Engineer: The surface this nanobody covers is a helix and a neighbouring strand on an ACT domain-containing protein from Pseudonocardia.

The target sequence: MNAPTAERTRPGSDPTEHGHVVSLLLTDADDGLYKVLTTLRSRRWKVRSLRVDMSGEIGRVDLVVTRDGRDADLLLEQMRRVVPVVRADLC

The starting binder: EVQLVESGGGLVQPGRSLTLSCAASGSITDSILIGWYRQAPGKQRELVAAIFAGFLVYADSVKGRFTISRDNAKNSIYLQMNSLRPEDTALYYCARIIPGEGLRKYWGQGTQVTVSS

Here is the predicted structure of the unmutated complex.
């Protein structure tokens, strides 16, 4: 099975000028979320907001991380290496 | 061994507020995810709000209405639930997820929240 094509949930009124805005799709709700959070902590990303929709078989995580000089593509690669993460997109 | 005790549930009318409390028996560390899940009849248990190493996590369905907080001195977490809707009716559980050989999940007994006219 190919990974599903994700459509980003329309974000609220928050602009991206305060950080990197990333959308993730997860195949496992609790396990995936825990591993995402652990990765964010271990790589020292500071999270401004994190919202989830775990009501379906594919979980969605929308997060905003504070800019710190590191490339947003690094964040995407780190998220994509988390096994339950099947898609990660910069918004 | 970790024990979690929920309180604060009840029957309320739509639009009203409730505060749930959860007292934990063990120490909280940076590697512990602690928060609130809920389960409505016939539905799967879903994450509502959680704290991990200072990160705050909210389900989209409660964003802007619910606020999670922690009082480290009392080893407790709270869920302030504003603008309650009938679809918020569920059994609310406090939960801890900690690392081990596999993830270990600890649940309380739950506290019922019923939002109805």
């Amino acid at each position: 099975m190919n990974a599903p094509t994700a459509e980003r949930t329309r974000p609220g009124s928050d602009p991206t000028e305060h950080g990197h805005v990333v959308s993730l799709l997860l195949t496992d709700a609790d396990d995936g979320l825990y591993k995402v959070l652990t990765t964010l902590r271990s790589r020292r990303w500071k999270v401004r907001s994190l919202r989830v929709d775990m009501s379906g078989e594919i979980g969605r995580v929308d997060l905003v991380v504070t800019r710190d000089g590191r490339d947003a593509d690094l964040l995407l690669e780190q998220m994509r290496r988390v096994v339950p993460v099947v898609r990660a997109d910069l918004c | 061994e970790v024990q979690l005790v929920e309180s604060g549930g009840g029957l309320v009318q739509p639009g009203r507020s409730l505060t749930l409390s959860c007292a934990a028996s063990g120490s909280i560390t940076d590697s512990i995810l602690i928060g609130w899940y809920r389960q409505a009849p016939g539905k799967q248990r879903e994450l509502v709000a959680a704290i991990f190493a200072g990160f705050l996590v909210y389900a989209d369905s409660v964003k802007g209405r619910f606020t999670i907080s922690r009082d480290n001195a009392k080893n407790s977490i709270y869920l302030q639930m504003n603008s309650l809707r009938p679809e918020d009716t569920a059994l609310y559980y406090c939960a801890r997820i900690i690392p081990g050989e596999g993830l270990r999940k600890y649940w309380g007994q739950g506290t019922q929240v019923t939002v109805s006219s």

Analyst: Every structure and binding effect here is computed, not measured. Numbering runs sequentially along each chain, without an antibody scheme, and edits always refer to the binder.

Engineer: Binder Pro99, in CDR3, rests against target Tyr34. Does Pro99Arg impair binding?

Analyst: Yes, predicted binding is severely impaired, so the start remains the working design. No reliable pose emerges to explain why.

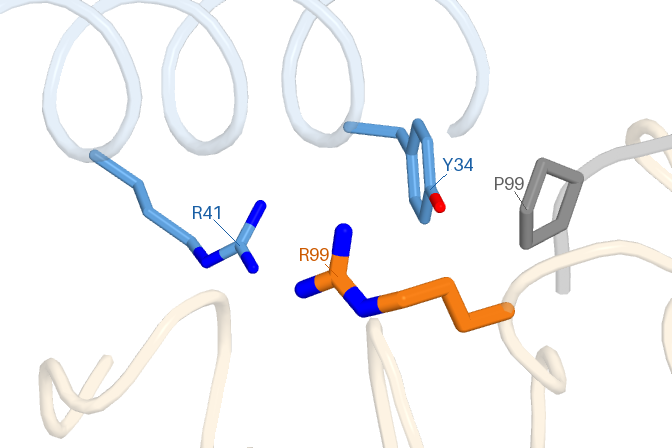
Pro99Arg overlaid on the earlier pose near target Tyr34 and Arg41, with the old side chain gray, the new orange and target residues blue. Dashes in these pictures mark polar contacts in a single prediction; a bond that most other predictions lack is treated as absent in the text.

Engineer: Binder Ala59, in CDR2, grazes target Val52. Is Ala59Phe bad news?

Analyst: Yes, modelled binding suffers greatly. The binder's placement becomes uncertain; perhaps the ring has no room.

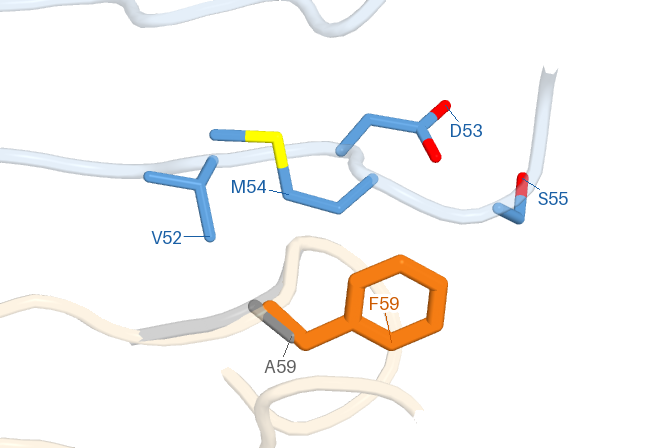
Ala59Phe overlaid on the earlier pose near target Val52 and Asp53.

Engineer: Binder Ile98 and Arg104, in CDR3, lack steady contacts, while Pro99 meets target Tyr34. Should Ile98Glu+Pro99Arg+Arg104Thr count as a gain-of-binding variant?

Analyst: Yes, the predicted gain is large, and it becomes the working design. Arg99 lies against target Tyr34, near the like-charged Lys35; Glu98 brushes that tyrosine, and Thr104 makes no steady contact. Arginine alone fares badly, so its companions may accommodate it by reducing the loop's positive charge.

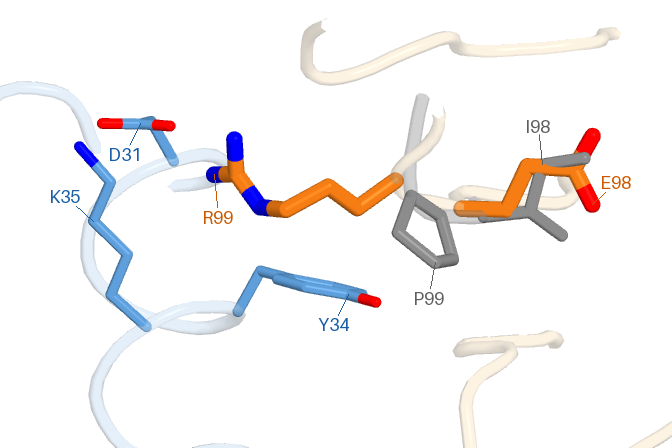
Ile98Glu+Pro99Arg beside target Asp31, Tyr34 and Lys35.

Engineer: Binder Phe55, in CDR2, touches target Leu37, Leu40, Arg41 and Val47. Does Phe55Ile make a weaker binder?

Analyst: Stronger, in fact, by prediction, and the edit is carried forward. Ile55 keeps only target Leu37 and Val47. Elsewhere, binder Leu103 gains target Asp30, binder Asp60 nears target Asp53, and the two chains' Leu33 residues separate. A compact, branched side chain may fit this hydrophobic patch better.

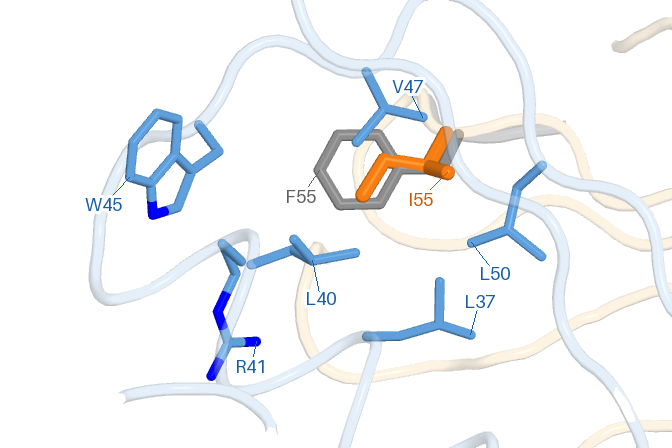
Phe55Ile among target Leu37, Leu40, Arg41 and Val47.

Engineer: Binder Tyr58, in CDR2, forms backbone hydrogen bonds with target Leu50 and Val52. Does Tyr58Leu undermine the working design?

Analyst: No, it keeps pace in the predictions, though Tyr58 stays. Both bonds persist, probably because backbone pairing depends little on this side chain.

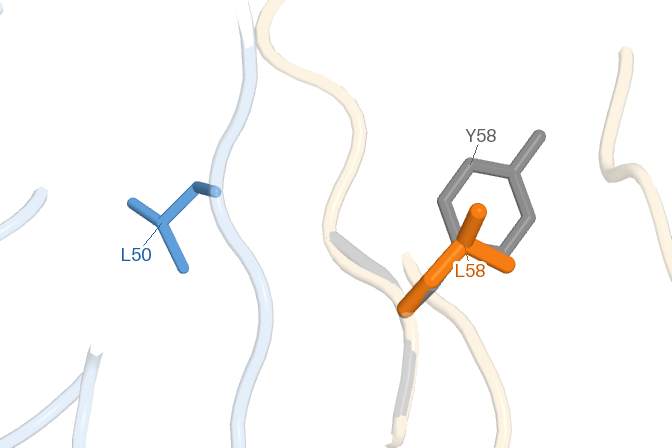
Tyr58Leu beside target Leu50.

Engineer: Binder Leu56, in CDR2, skims target Leu50. Binder Arg99 now salt-bridges target Asp31 besides touching Tyr34, and Lys105, also in CDR3, bridges target Asp30. Does Leu56Glu+Arg99Glu+Lys105Arg impair binding?

Analyst: Yes, computed binding falls. Glu56 still skims target Leu50. Glu99 keeps target Tyr34, adding a backbone hydrogen bond, and Arg105 bridges target Asp31 instead of Asp30. Losing a salt bridge and bringing an acid near those aspartates may hurt, but no edit is isolated.

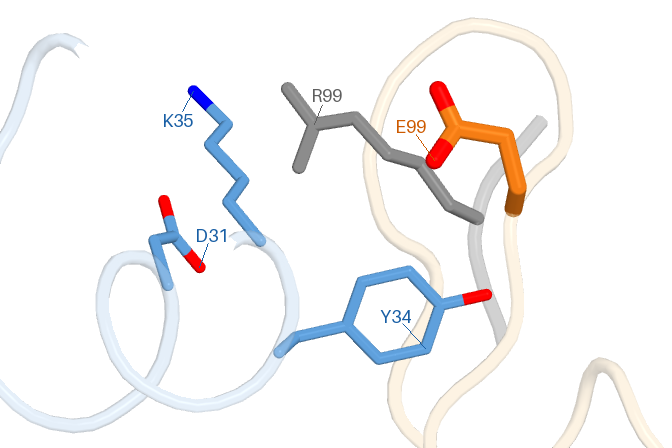
Arg99Glu beside target Asp31, Tyr34 and Lys35.

Engineer: In CDR1, Ser31 hydrogen-bonds to target Tyr34 and Arg41, and Leu33 touches target Tyr34 and Leu37. Binder Ile55 meets target Leu37 and Val47. Is Ser31Thr+Leu33Gln+Ile55Arg bad news?

Analyst: Yes, predicted binding suffers badly, with no dependable pose. Two polar replacements around target Leu37 plausibly spoil its hydrophobic cover, though the blame cannot be divided.

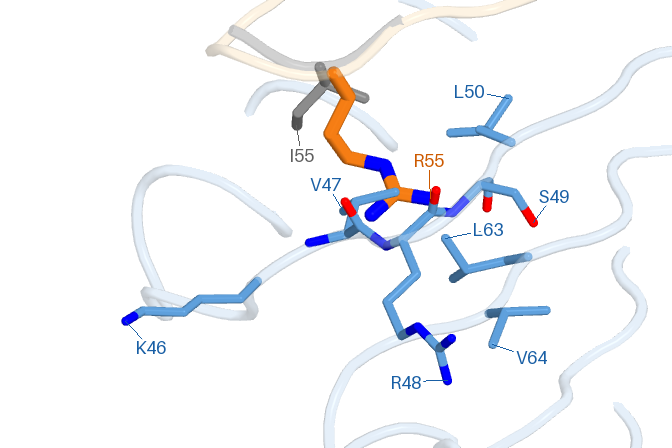
Ile55Arg overlaid on the earlier pose near target Val47, Arg48 and Leu50.

Engineer: Binder Val57, in CDR2, nestles among target Leu37, Leu50 and Val52. Should Val57Leu be considered a gain?

Analyst: No, it is predicted to lose binding. Leu57 gives up target Val52, and binder Tyr37 stops pressing against target Asp30. The longer side chain may nudge the binder out of position.

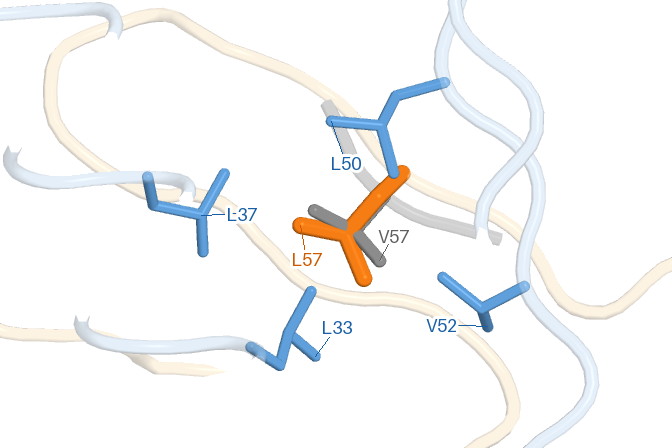
Val57Leu among target Leu37, Leu50 and Val52.

Engineer: Binder Phe52, in CDR2, spans target Tyr34, Leu37, Thr38 and Arg41. Binder Leu33 shares the first two, and Leu103, in CDR3, covers target Asp30, Asp31 and Tyr34. Does Leu33Asn+Phe52Trp+Leu103Ile weaken the binder?

Analyst: Yes, it is modelled as far weaker, without a trustworthy placement. All three edits reshape the surroundings of target Tyr34, which may be their joint problem.

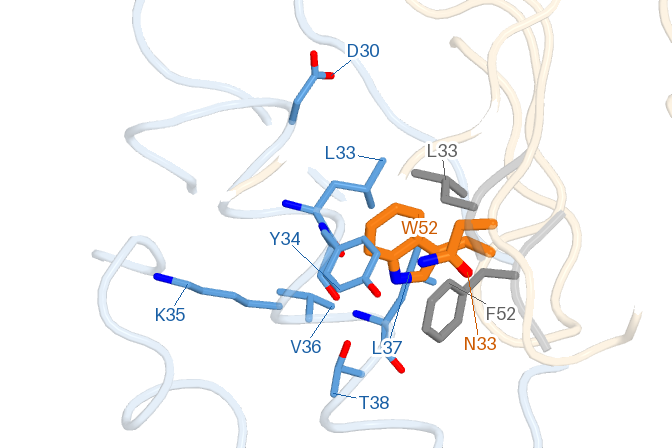
Leu33Asn+Phe52Trp overlaid on the earlier pose near target Tyr34, Leu37 and Thr38.

Engineer: Binder Ile97, in CDR3, only just reaches target Tyr34. Does Ile97Val undermine the working design?

Analyst: No, predicted binding keeps pace, and Ile97 stays. Valine makes the same glancing contact, although binder Tyr37 loses its packing against target Asp30. The missing carbon seems to contribute little.

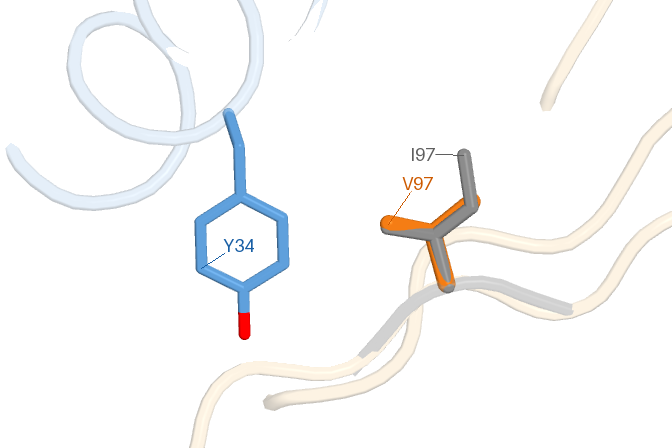
Ile97Val beside target Tyr34.

Engineer: Does Leu103Trp, replacing the leucine over target Asp30, Asp31 and Tyr34, impair binding?

Analyst: Yes, modelled binding is impaired. Trp103 loses target Asp30, and binder Arg99 loses its bridge to target Asp31, although binder Ile97 settles against target Tyr34. The bulky ring probably rearranges the loop.

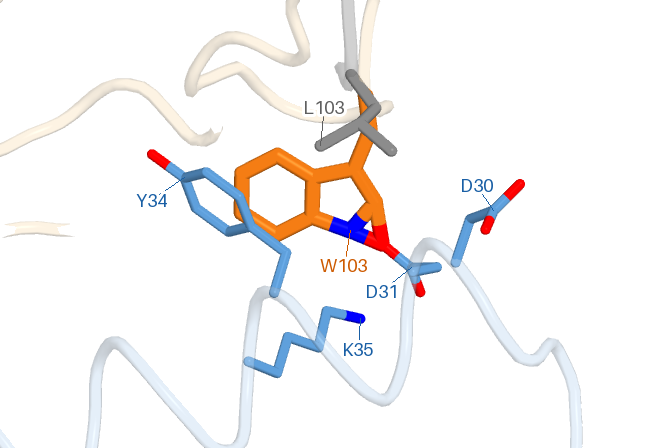
Leu103Trp beside target Asp30, Asp31 and Tyr34.

Engineer: Binder Ser31 bonds to target Tyr34 and Arg41, binder Tyr58 pairs with the target strand, and binder Glu98 brushes target Tyr34. Is Ser31Val+Tyr58Ile+Glu98Val bad news?

Analyst: Yes, computed binding drops steeply, leaving no credible pose. Removing the serine hydroxyl or the acid beside binder Arg99 could matter, but these effects cannot be separated.

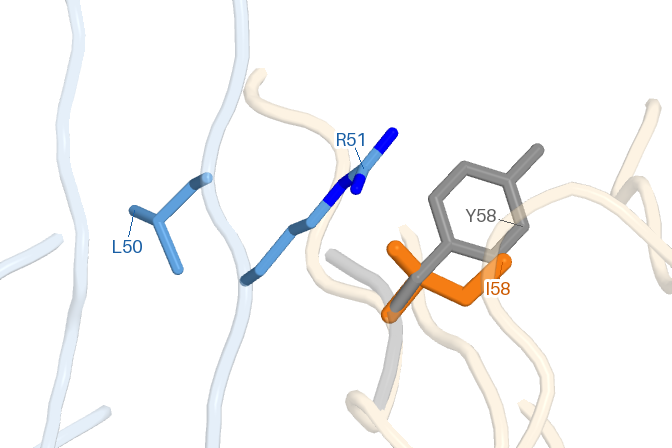
Tyr58Ile overlaid on the earlier pose near target Leu50 and Arg51.

Engineer: The binder's own Asp30, in CDR1, has a backbone hydrogen bond to target Arg41, while binder Arg99 and Lys105 bridge target Asp31 and Asp30. Is Asp30Tyr+Arg99Leu+Lys105Phe a gain-of-binding variant?

Analyst: No, the predicted loss is large and the pose unresolved. Neither leucine nor phenylalanine can form those salt bridges, a likely cost, though the tyrosine may contribute.

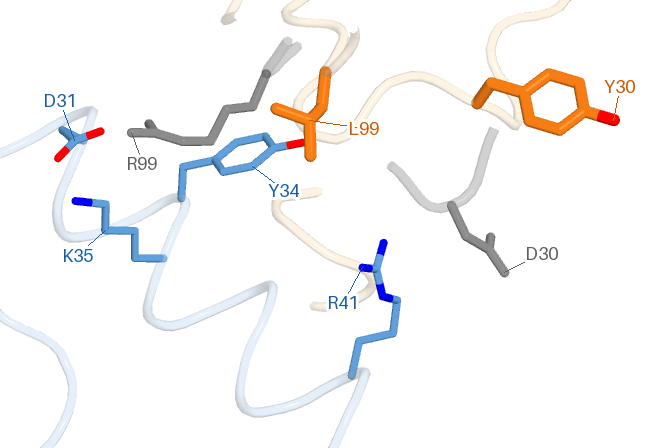
Asp30Tyr+Arg99Leu overlaid on the earlier pose near target Asp31, Tyr34 and Arg41.

Engineer: Binder Leu33 leans on target Tyr34 and Leu37. Does Leu33Phe make a weaker binder?

Analyst: Yes, weaker by prediction. Phe33 keeps both and adds target Leu33, and binder Ile97 closes on target Tyr34, but binder Asp30 loses its bond to target Arg41. The extra bulk may displace CDR1.

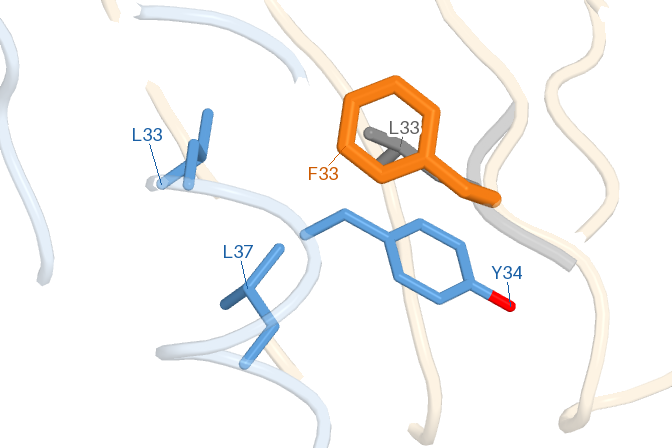
Leu33Phe among target Leu33, Tyr34 and Leu37.

Engineer: Does Leu103Asn undermine what that leucine does against target Asp30, Asp31 and Tyr34?

Analyst: Yes, expected binding declines. Asn103 retains only target Tyr34, and binder Arg99 again loses its salt bridge. Since tryptophan also falls short, both leucine's size and its hydrophobicity seem useful.

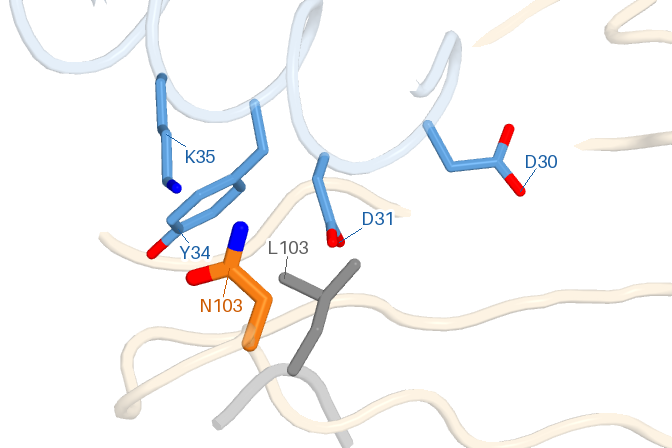
Leu103Asn beside target Asp30, Asp31 and Tyr34.

Engineer: Binder Phe52 lies across target Tyr34, Leu37, Thr38 and Arg41. Does Phe52His impair binding?

Analyst: Yes, predicted binding is greatly impaired, and no convincing pose remains. A smaller, more polar ring probably covers this helix face poorly.

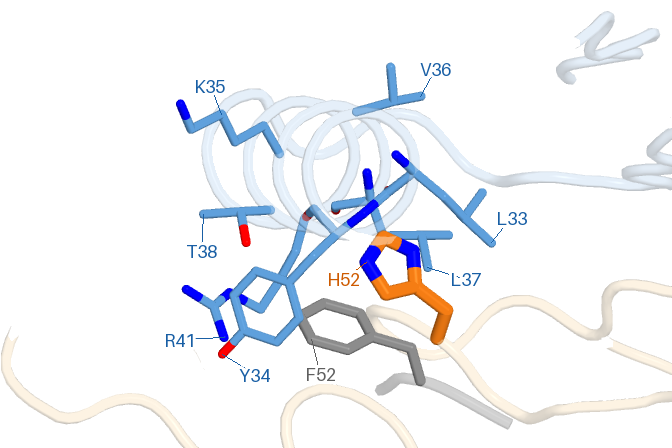
Phe52His overlaid on the earlier pose near target Tyr34, Leu37, Thr38 and Arg41.

Engineer: Which design comes out best overall?

Analyst: The one carrying Phe55Ile+Ile98Glu+Pro99Arg+Arg104Thr, predicted to bind far better than the start, with a confidently modelled interface.

Its sequence: EVQLVESGGGLVQPGRSLTLSCAASGSITDSILIGWYRQAPGKQRELVAAIFAGILVYADSVKGRFTISRDNAKNSIYLQMNSLRPEDTALYYCARIERGEGLTKYWGQGTQVTVSS

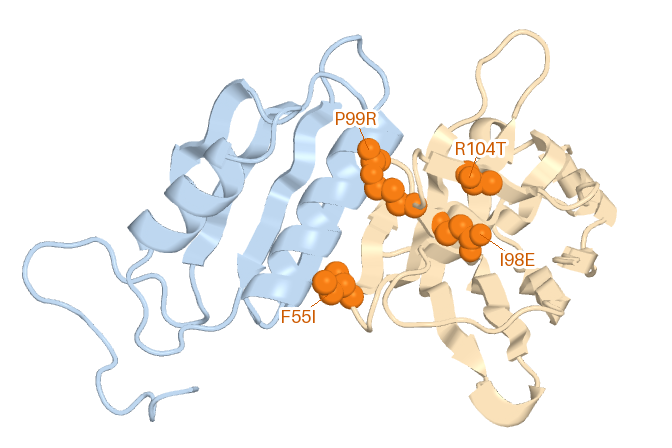
The whole final complex, target pale blue and binder pale orange, with side chains that differ from the start as orange spheres.

Engineer: What does this target want from a binder?

Analyst: The predictions favor closely fitted hydrophobic side chains around target Tyr34 and Leu37: binder Phe52, Leu33, Ile55, Val57 and Leu103. Binder position 58 pairs with the target strand through its backbone, and accepts tyrosine or leucine.

At the edges, the favored design keeps CDR1 hydrogen bonds to target Arg41, and sets binder Arg99 and Lys105 opposite target Asp31 and Asp30. That arginine is favored together with binder Glu98 and Thr104, not alone.

The predictions discourage extra bulk at binder positions 33, 57, 59 and 103, polar replacements at 52 and 103, and combinations that strip away the salt bridges. Fit appears to matter more than touching additional target residues.